The starting design is a nanobody directed at the ribonuclease VapC from Acidimicrobiales.

Target sequence: MAGLIVVDASALIAYLDAEDTHHDDAMPSLIAVDRFVVHPVTLAEVLVHPVRRGTEMDVRNTLTTIGLHESPMTIDPVSLARLRVETGLKMPDTLVLATAIWHDAAVLAFDARLRAAAASRGLLAGSI

Starting nanobody: EVQLVESGGGLVQAGGSLRLSCVASGITRLPNSMAWYRQPPGNERDWVATIKGDFTFYADSVKGRFTVSRDNAKNTLYLQMNSLEPEDTATYYCWDGRRRIWGQGTLVTVSS

The predicted pose of the binder on its target:
Amino acid sequence: MAGLIVVDASALIAYLDAEDTHHDDAMPSLIAVDRFVVHPVTLAEVLVHPVRRGTEMDVRNTLTTIGLHESPMTIDPVSLARLRVETGLKMPDTLVLATAIWHDAAVLAFDARLRAAAASRGLLAGSI
Amino acid sequence: EVQLVESGGGLVQAGGSLRLSCVASGITRLPNSMAWYRQPPGNERDWVATIKGDFTFYADSVKGRFTVSRDNAKNTLYLQMNSLEPEDTATYYCWDGRRRIWGQGTLVTVSS
Repeated sequence: MAGLIVVDASALIAYLDAEDTHHDDAMPSLIAVDRFVVHPVTLAEVLVHPVRRGTEMDVRNTLTTIGLHESPMTIDPVSLARLRVETGLKMPDTLVLATAIWHDAAVLAFDARLRAAAASRGLLAGSI
Repeated sequence: EVQLVESGGGLVQAGGSLRLSCVASGITRLPNSMAWYRQPPGNERDWVATIKGDFTFYADSVKGRFTVSRDNAKNTLYLQMNSLEPEDTATYYCWDGRRRIWGQGTLVTVSS
């Protein structure tokens, strides 16, 4: 199985920040897979704080080095809105779930609501 | 079909060393990311070390004592374990980061 993983912003942030409460879970999980996928809008969310600090190129290079690939999914506004209504997720998490559905990929995330929505669709990543 | 087979486990005295091997069959080259995990008796599987491209990563509990490496010509991943302690006793598993599959495991027992 080609085990494709889609990652949410908080998991990426947790990987990048050694003091994040989820760092010790995020780092091994992310580095253990060859590749993972992030939608460009989700990646933009991750890069906001790096841009404020002038470190955005270093952060992007780091993520690419560990296997980040940007999803080519185009956003269908109606489909995304329906998914948000169905799940009750906030829009950033709805986009992550939509990305996973589009790729038929498993979600790597720590947020309980996003994890539950992914699990109900058979898209939750197992322990690595 | 891709299979991972670990070897090199056994009984060793505290302070000793072992080198584990994981041979990958059914592929022409190792994936970019490979890892070692371990499962202590009666516990969950814990991450030990990852090699990814030219980078290596280690759990805090093994830093400075364990070294992960690979030989692409032999399709083999290695874990050199030095200064072993009883807390290192576990079944050690090889992980293929591309196919997300496990090896069968090799038992390491460290006696006091």

Residues are numbered sequentially along each chain, without an antibody scheme. All structures and outcomes here are computed, and no experiment supports them.

The nanobody sits over the end of a target helix and the following loop. Its framework Trp47 lies against target Met27, Pro28 and Ile31, while CDR2 reaches target Ile31, Thr65 and Ile66. CDR1 and CDR3 hydrogen-bond along target residues 31 to 34, and CDR3 extends to the target's N-terminus. This is the first working design, against which replacements are judged until one improves on it.

## Trial 1: position 57

Replacing phenylalanine 57 with alanine in CDR2 ranks worse. The ring rests on target Ile31, and without it no reliable pose emerges. A methyl group is probably too short to cover this hydrophobic side chain.

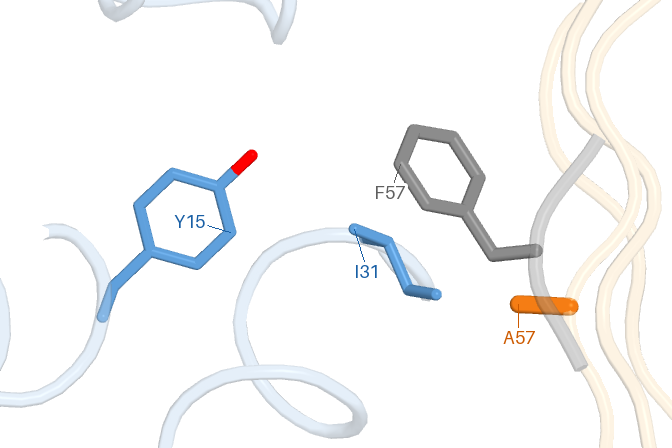
Phenylalanine 57 to alanine near target Tyr15 and Ile31, with the old side chain gray, the new one orange and target residues blue. Dashes in these pictures mark polar contacts in a single prediction; only those that persist from model to model count as bonds in the text.

## Trial 2: position 100

Changing arginine 100 to asparagine in CDR3 has a strongly negative predicted effect. Arginine hydrogen-bonds to the backbone of target Gly3 and lies along target Gly3, Ile5 and Val33. The variant cannot be placed confidently, perhaps because short, polar asparagine covers little of this nonpolar patch.

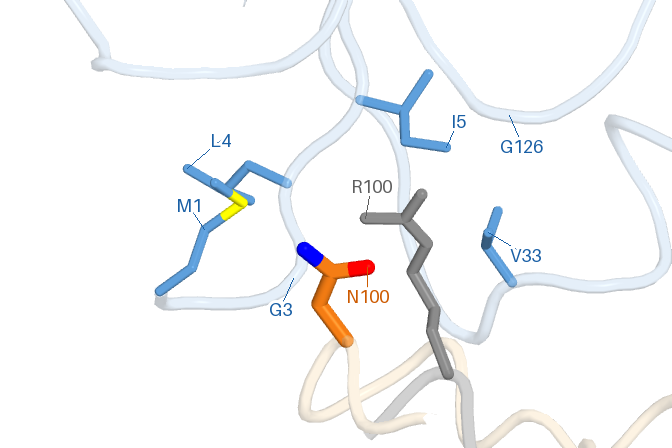
Arginine 100 to asparagine, with target Gly3, Ile5 and Val33.

## Trial 3: position 50

With threonine 50 changed to tyrosine, the design ranks far worse. This small CDR2 residue touches target Ile31, as do binder Trp47 and Phe57. The pose becomes uncertain, suggesting there is no room for another ring.

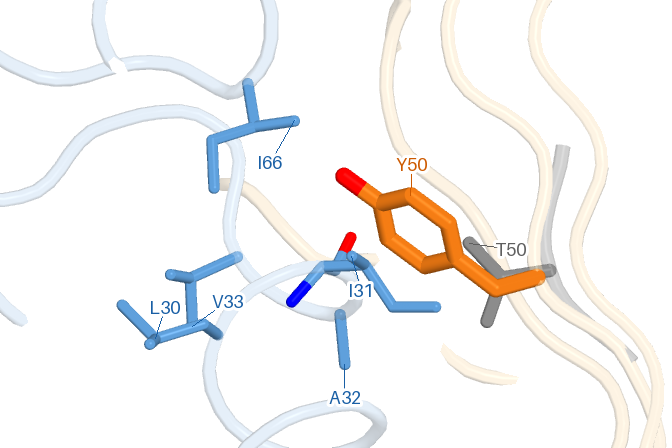
Threonine 50 to tyrosine, overlaid on the earlier pose near target Ile31.

## Trial 4: position 33

The replacement of serine 33 with valine in CDR1 ranks far worse. Serine hydrogen-bonds to the backbone of target Ile31 and Ala32, and its own backbone bonds to target Asp34. Valine has no hydroxyl to offer, which may explain why no dependable pose is found.

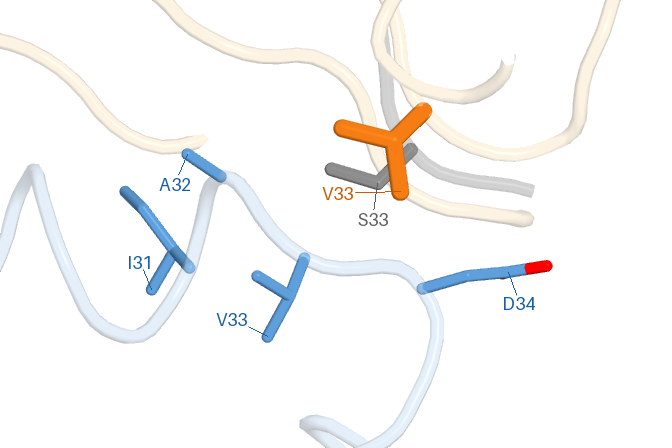
Serine 33 to valine, with target Ile31, Ala32 and Asp34.

## Trial 5: positions 52 and 97

Together, lysine 52 to tyrosine and glycine 97 to arginine have a strongly negative predicted effect. In CDR2, Lys52 bonds to the backbone of target Leu30, Ile31, Val33 and Ile66. In CDR3, Gly97 pairs backbone to backbone with target Asp34. The variant has no trustworthy pose, and either replacement could be responsible.

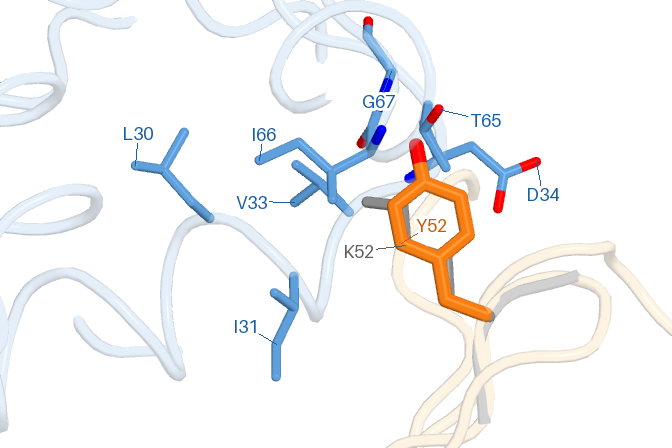
Lysine 52 to tyrosine, overlaid on the earlier pose near target Leu30, Ile31, Val33 and Ile66.

## Trial 6: position 52

On its own, lysine 52 to methionine ranks far worse. Methionine could mimic lysine's packing against target Ile31 and Ile66, but it cannot donate hydrogen bonds to backbone carbonyls. The resulting uncertainty in the pose points to the importance of lysine's charged tip.

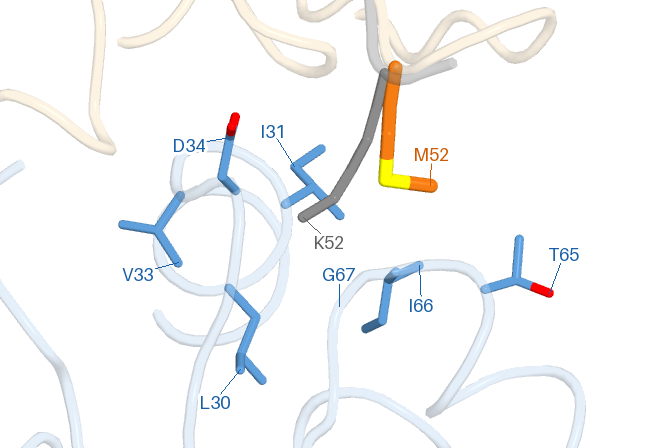
Lysine 52 to methionine, overlaid on the earlier pose near target Leu30, Ile31, Val33 and Ile66.

## Trial 7: position 55

Changing phenylalanine 55 to methionine in CDR2 ranks better. Both side chains rest on target Thr65, while binder Ser33 shifts a hydrogen bond from the backbone of target Ile31 to that of target Val33. A flexible chain may fit more easily, though the contacts do not clearly explain the gain. Met55 joins the working design.

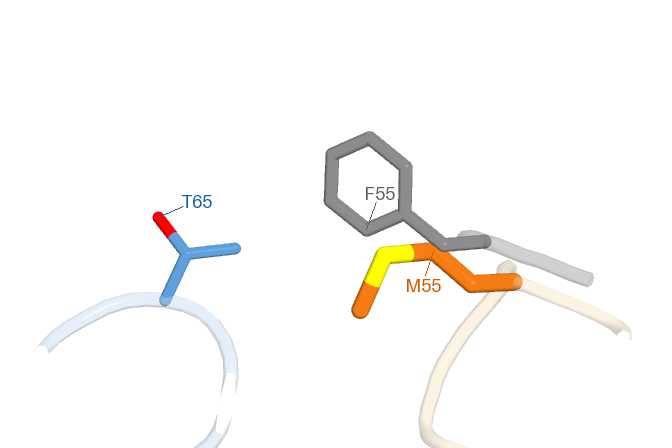
Phenylalanine 55 to methionine beside target Thr65.

## Trial 8: positions 33 and 57

For serine 33 to threonine with phenylalanine 57 to tryptophan, the predicted effect is positive. Threonine gives up the bond to target Val33 but adds a further bond to target Asp34 and contact with target Ala32. Tryptophan spreads from target Ile31 onto target Met27 and Ile66. Elsewhere, binder Asn32 loses its bond to target Asp34, and binder Trp95 its packing against target Ala32. Either replacement could supply the gain, and both are carried forward.

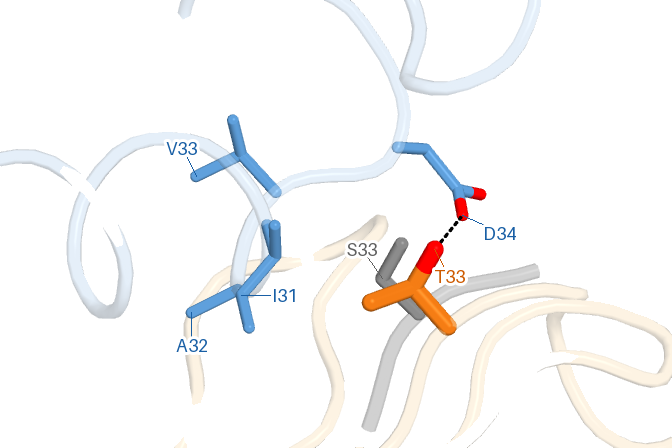
Serine 33 to threonine, with target Ala32, Val33 and Asp34.

## Trial 9: position 97

Replacing glycine 97 with glutamate ranks far worse. Glycine's backbone pairs with that of target Asp34, whereas the variant has no convincing pose. Repulsion between the two acids is possible, as is simple crowding.

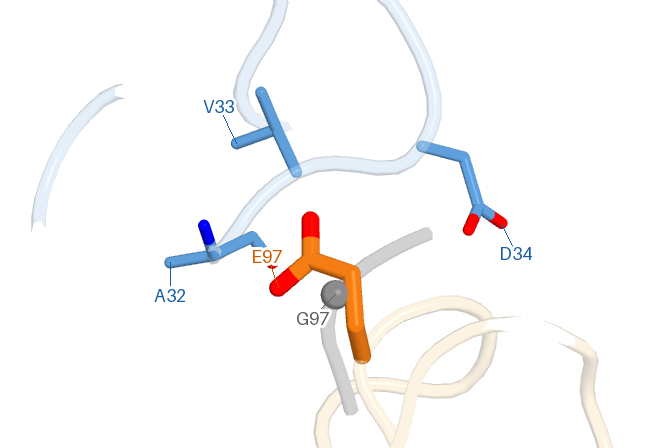
Glycine 97 to glutamate near target Val33 and Asp34.

## Trial 10: position 97

The predicted effect of glycine 97 to leucine is strongly negative. An uncharged side chain also leaves the pose unresolved, so charge alone is unlikely to be the problem. The backbone bond to target Asp34 may require a very close approach.

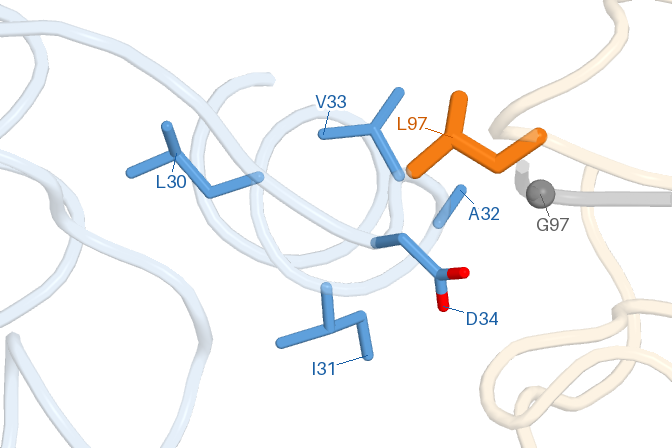
Glycine 97 to leucine, overlaid on the earlier pose near target Val33 and Asp34.

## Trial 11: position 33

Changing threonine 33 to valine ranks far worse. Valine has nearly the same shape and still touches target Ala32 and Asp34, but both hydrogen bonds to the latter disappear. Binder Lys52, Trp95 and Gly97 each lose a bond to the target backbone too. Binder Asn32 gains a bond and Trp95 some packing, evidently too little to compensate. The hydroxyl appears to support a wider network.

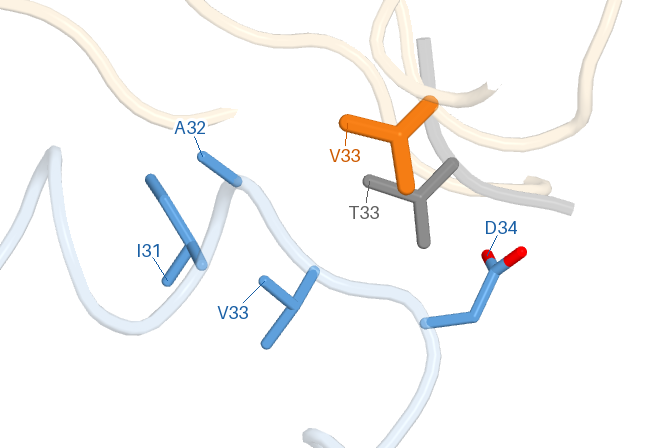
Threonine 33 to valine, with target Ala32, Val33 and Asp34.

## Trial 12: position 99

With arginine 99 changed to lysine in CDR3, the predicted effect is negative. Neither residue touches the target consistently. Binder Arg100 regains a bond to target Gly3 that had lapsed in the working design, and binder Trp57 loses contact with target Ile66. These indirect shifts leave the cause unclear.

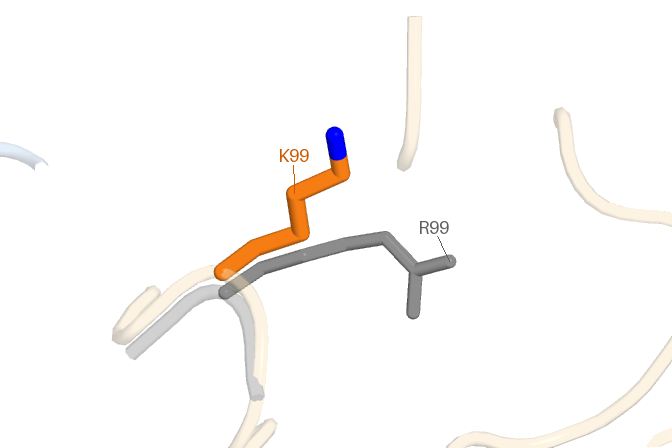
Arginine 99 to lysine, with no target residue close enough to draw.

## Trial 13: positions 33 and 57

Combining threonine 33 to phenylalanine with tryptophan 57 to phenylalanine ranks far worse. The first removes the hydroxyl beside target Asp34, and the second shrinks the ring over target Ile31. No reliable pose remains. Since earlier designs accommodate Phe57, position 33 is the likelier cause, though it is not isolated here.

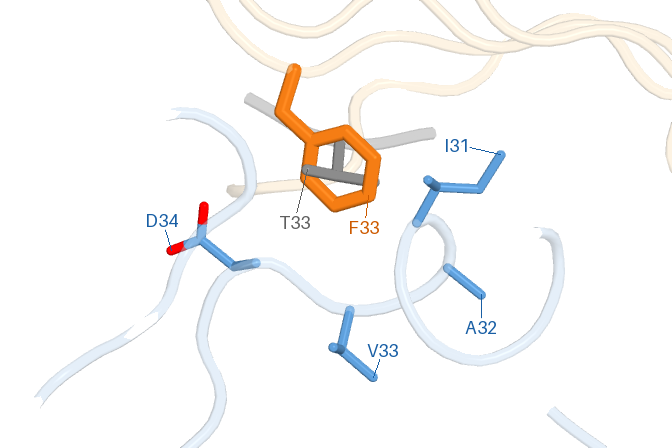
Threonine 33 to phenylalanine near target Ala32, Val33 and Asp34.

## Trial 14: position 97

Replacing glycine 97 with alanine has a strongly negative predicted effect. One added methyl group beside the backbone bond to target Asp34 is enough to put the pose in doubt. The loop may lack space, or need a backbone conformation that only glycine adopts easily.

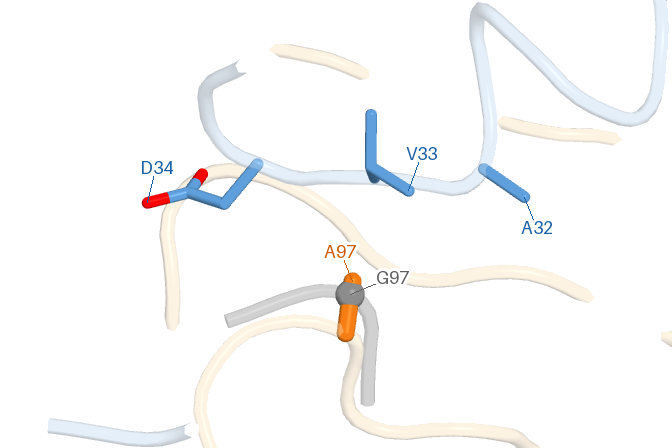
Glycine 97 to alanine near target Val33 and Asp34.

## Trial 15: position 100

The replacement of arginine 100 with phenylalanine ranks better. In the working design, arginine only leans on target Ile5 and Val33. The ring keeps these contacts and adds target Gly3 and Leu4, suggesting that this patch rewards broad nonpolar coverage. Phe100 is carried forward.

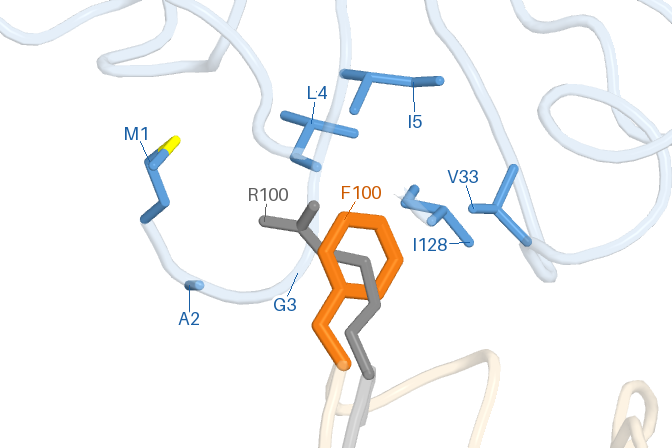
Arginine 100 to phenylalanine, with target Gly3, Leu4, Ile5 and Val33.

## Trial 16: positions 32 and 52

Paired, asparagine 32 to arginine and lysine 52 to arginine rank far worse. Asn32 only grazes target Asp34, while Lys52 bonds to the backbone of target Ile31, Val33 and Ile66. The variant cannot be positioned with confidence. Arginine's broader tip may not fit where lysine's does, but the two replacements cannot be separated.

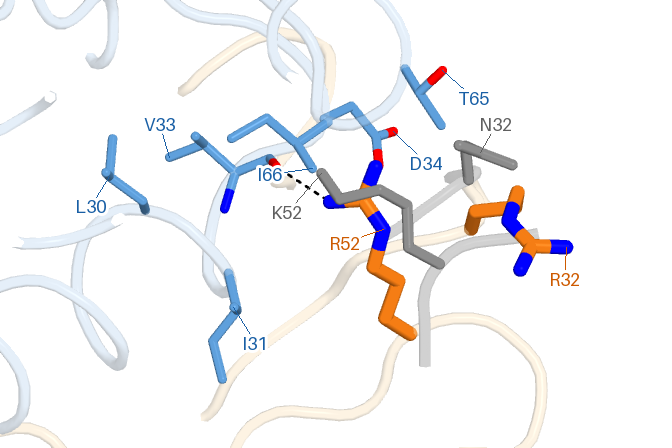
Asparagine 32 to arginine and lysine 52 to arginine, with target Ile31, Val33, Asp34 and Ile66.

## Trial 17: position 97

For glycine 97 to serine, the predicted effect is strongly negative. A small polar group near target Asp34 also yields no dependable pose. Acidic, nonpolar and polar replacements all fare alike, so the backbone pairing seems to need the absence of a side chain.

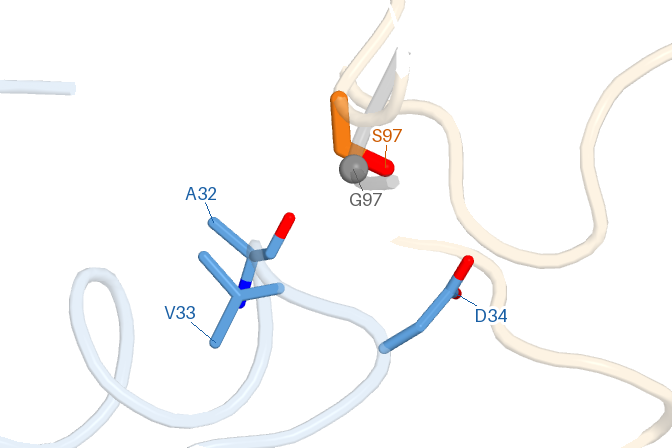
Glycine 97 to serine near target Val33 and Asp34.

## Trial 18: positions 57 and 100

Changing tryptophan 57 to glutamine and phenylalanine 100 to glutamine ranks far worse. Gln57 touches target Met27 as well as Ile31, the only target residue that tryptophan still contacts. Gln100 bonds to the backbone of target Gly3 but loses target Leu4 and Ile5, and binder Met55 leaves target Thr65. Polar amides probably cover these hydrophobic surfaces poorly, although each one's share is unknown.

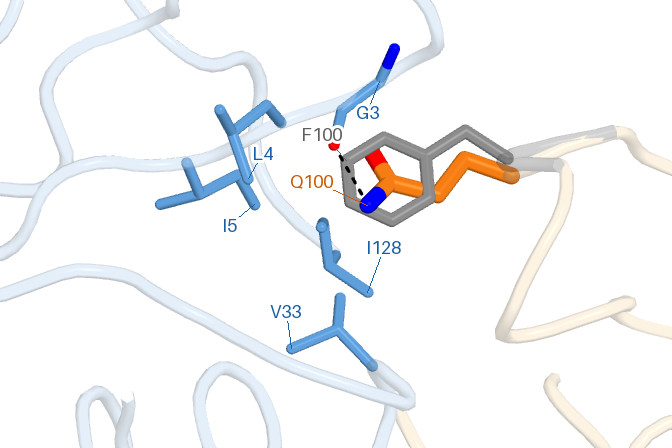
Phenylalanine 100 to glutamine, with target Gly3, Leu4, Ile5 and Val33.

## The resulting design

The best design comes from trial 15 and carries Thr33, Met55, Trp57 and Phe100. It ranks far better than the start, with a confidently predicted interface.

Final nanobody: EVQLVESGGGLVQAGGSLRLSCVASGITRLPNTMAWYRQPPGNERDWVATIKGDMTWYADSVKGRFTVSRDNAKNTLYLQMNSLEPEDTATYYCWDGRRFIWGQGTLVTVSS

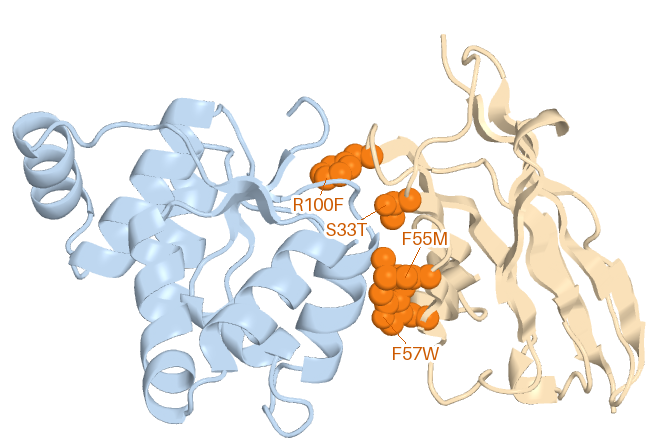
The final complex, with the target pale blue, the binder pale orange and side chains that differ from the start as orange spheres.

## What this target wants

The predictions favor hydrogen bonds along target residues 31 to 34, flanked by hydrophobic packing. On the binder, this means a small hydroxyl-bearing residue at 33, lysine at 52 and glycine at 97, with Trp95 bonding to the backbone of target Ala32.

Around target Ile31, they favor an aromatic residue at 57 and a small one at 50, alongside the untested Trp47. Methionine is preferred to phenylalanine at 55, against target Thr65, and phenylalanine at 100 suits the patch of target Gly3, Leu4, Ile5 and Val33.

The predictions argue against adding any side chain at 97, removing the hydroxyl at 33 or the amine at 52, crowding position 50, and shortening 57 or 100 to residues that leave hydrophobic surface uncovered.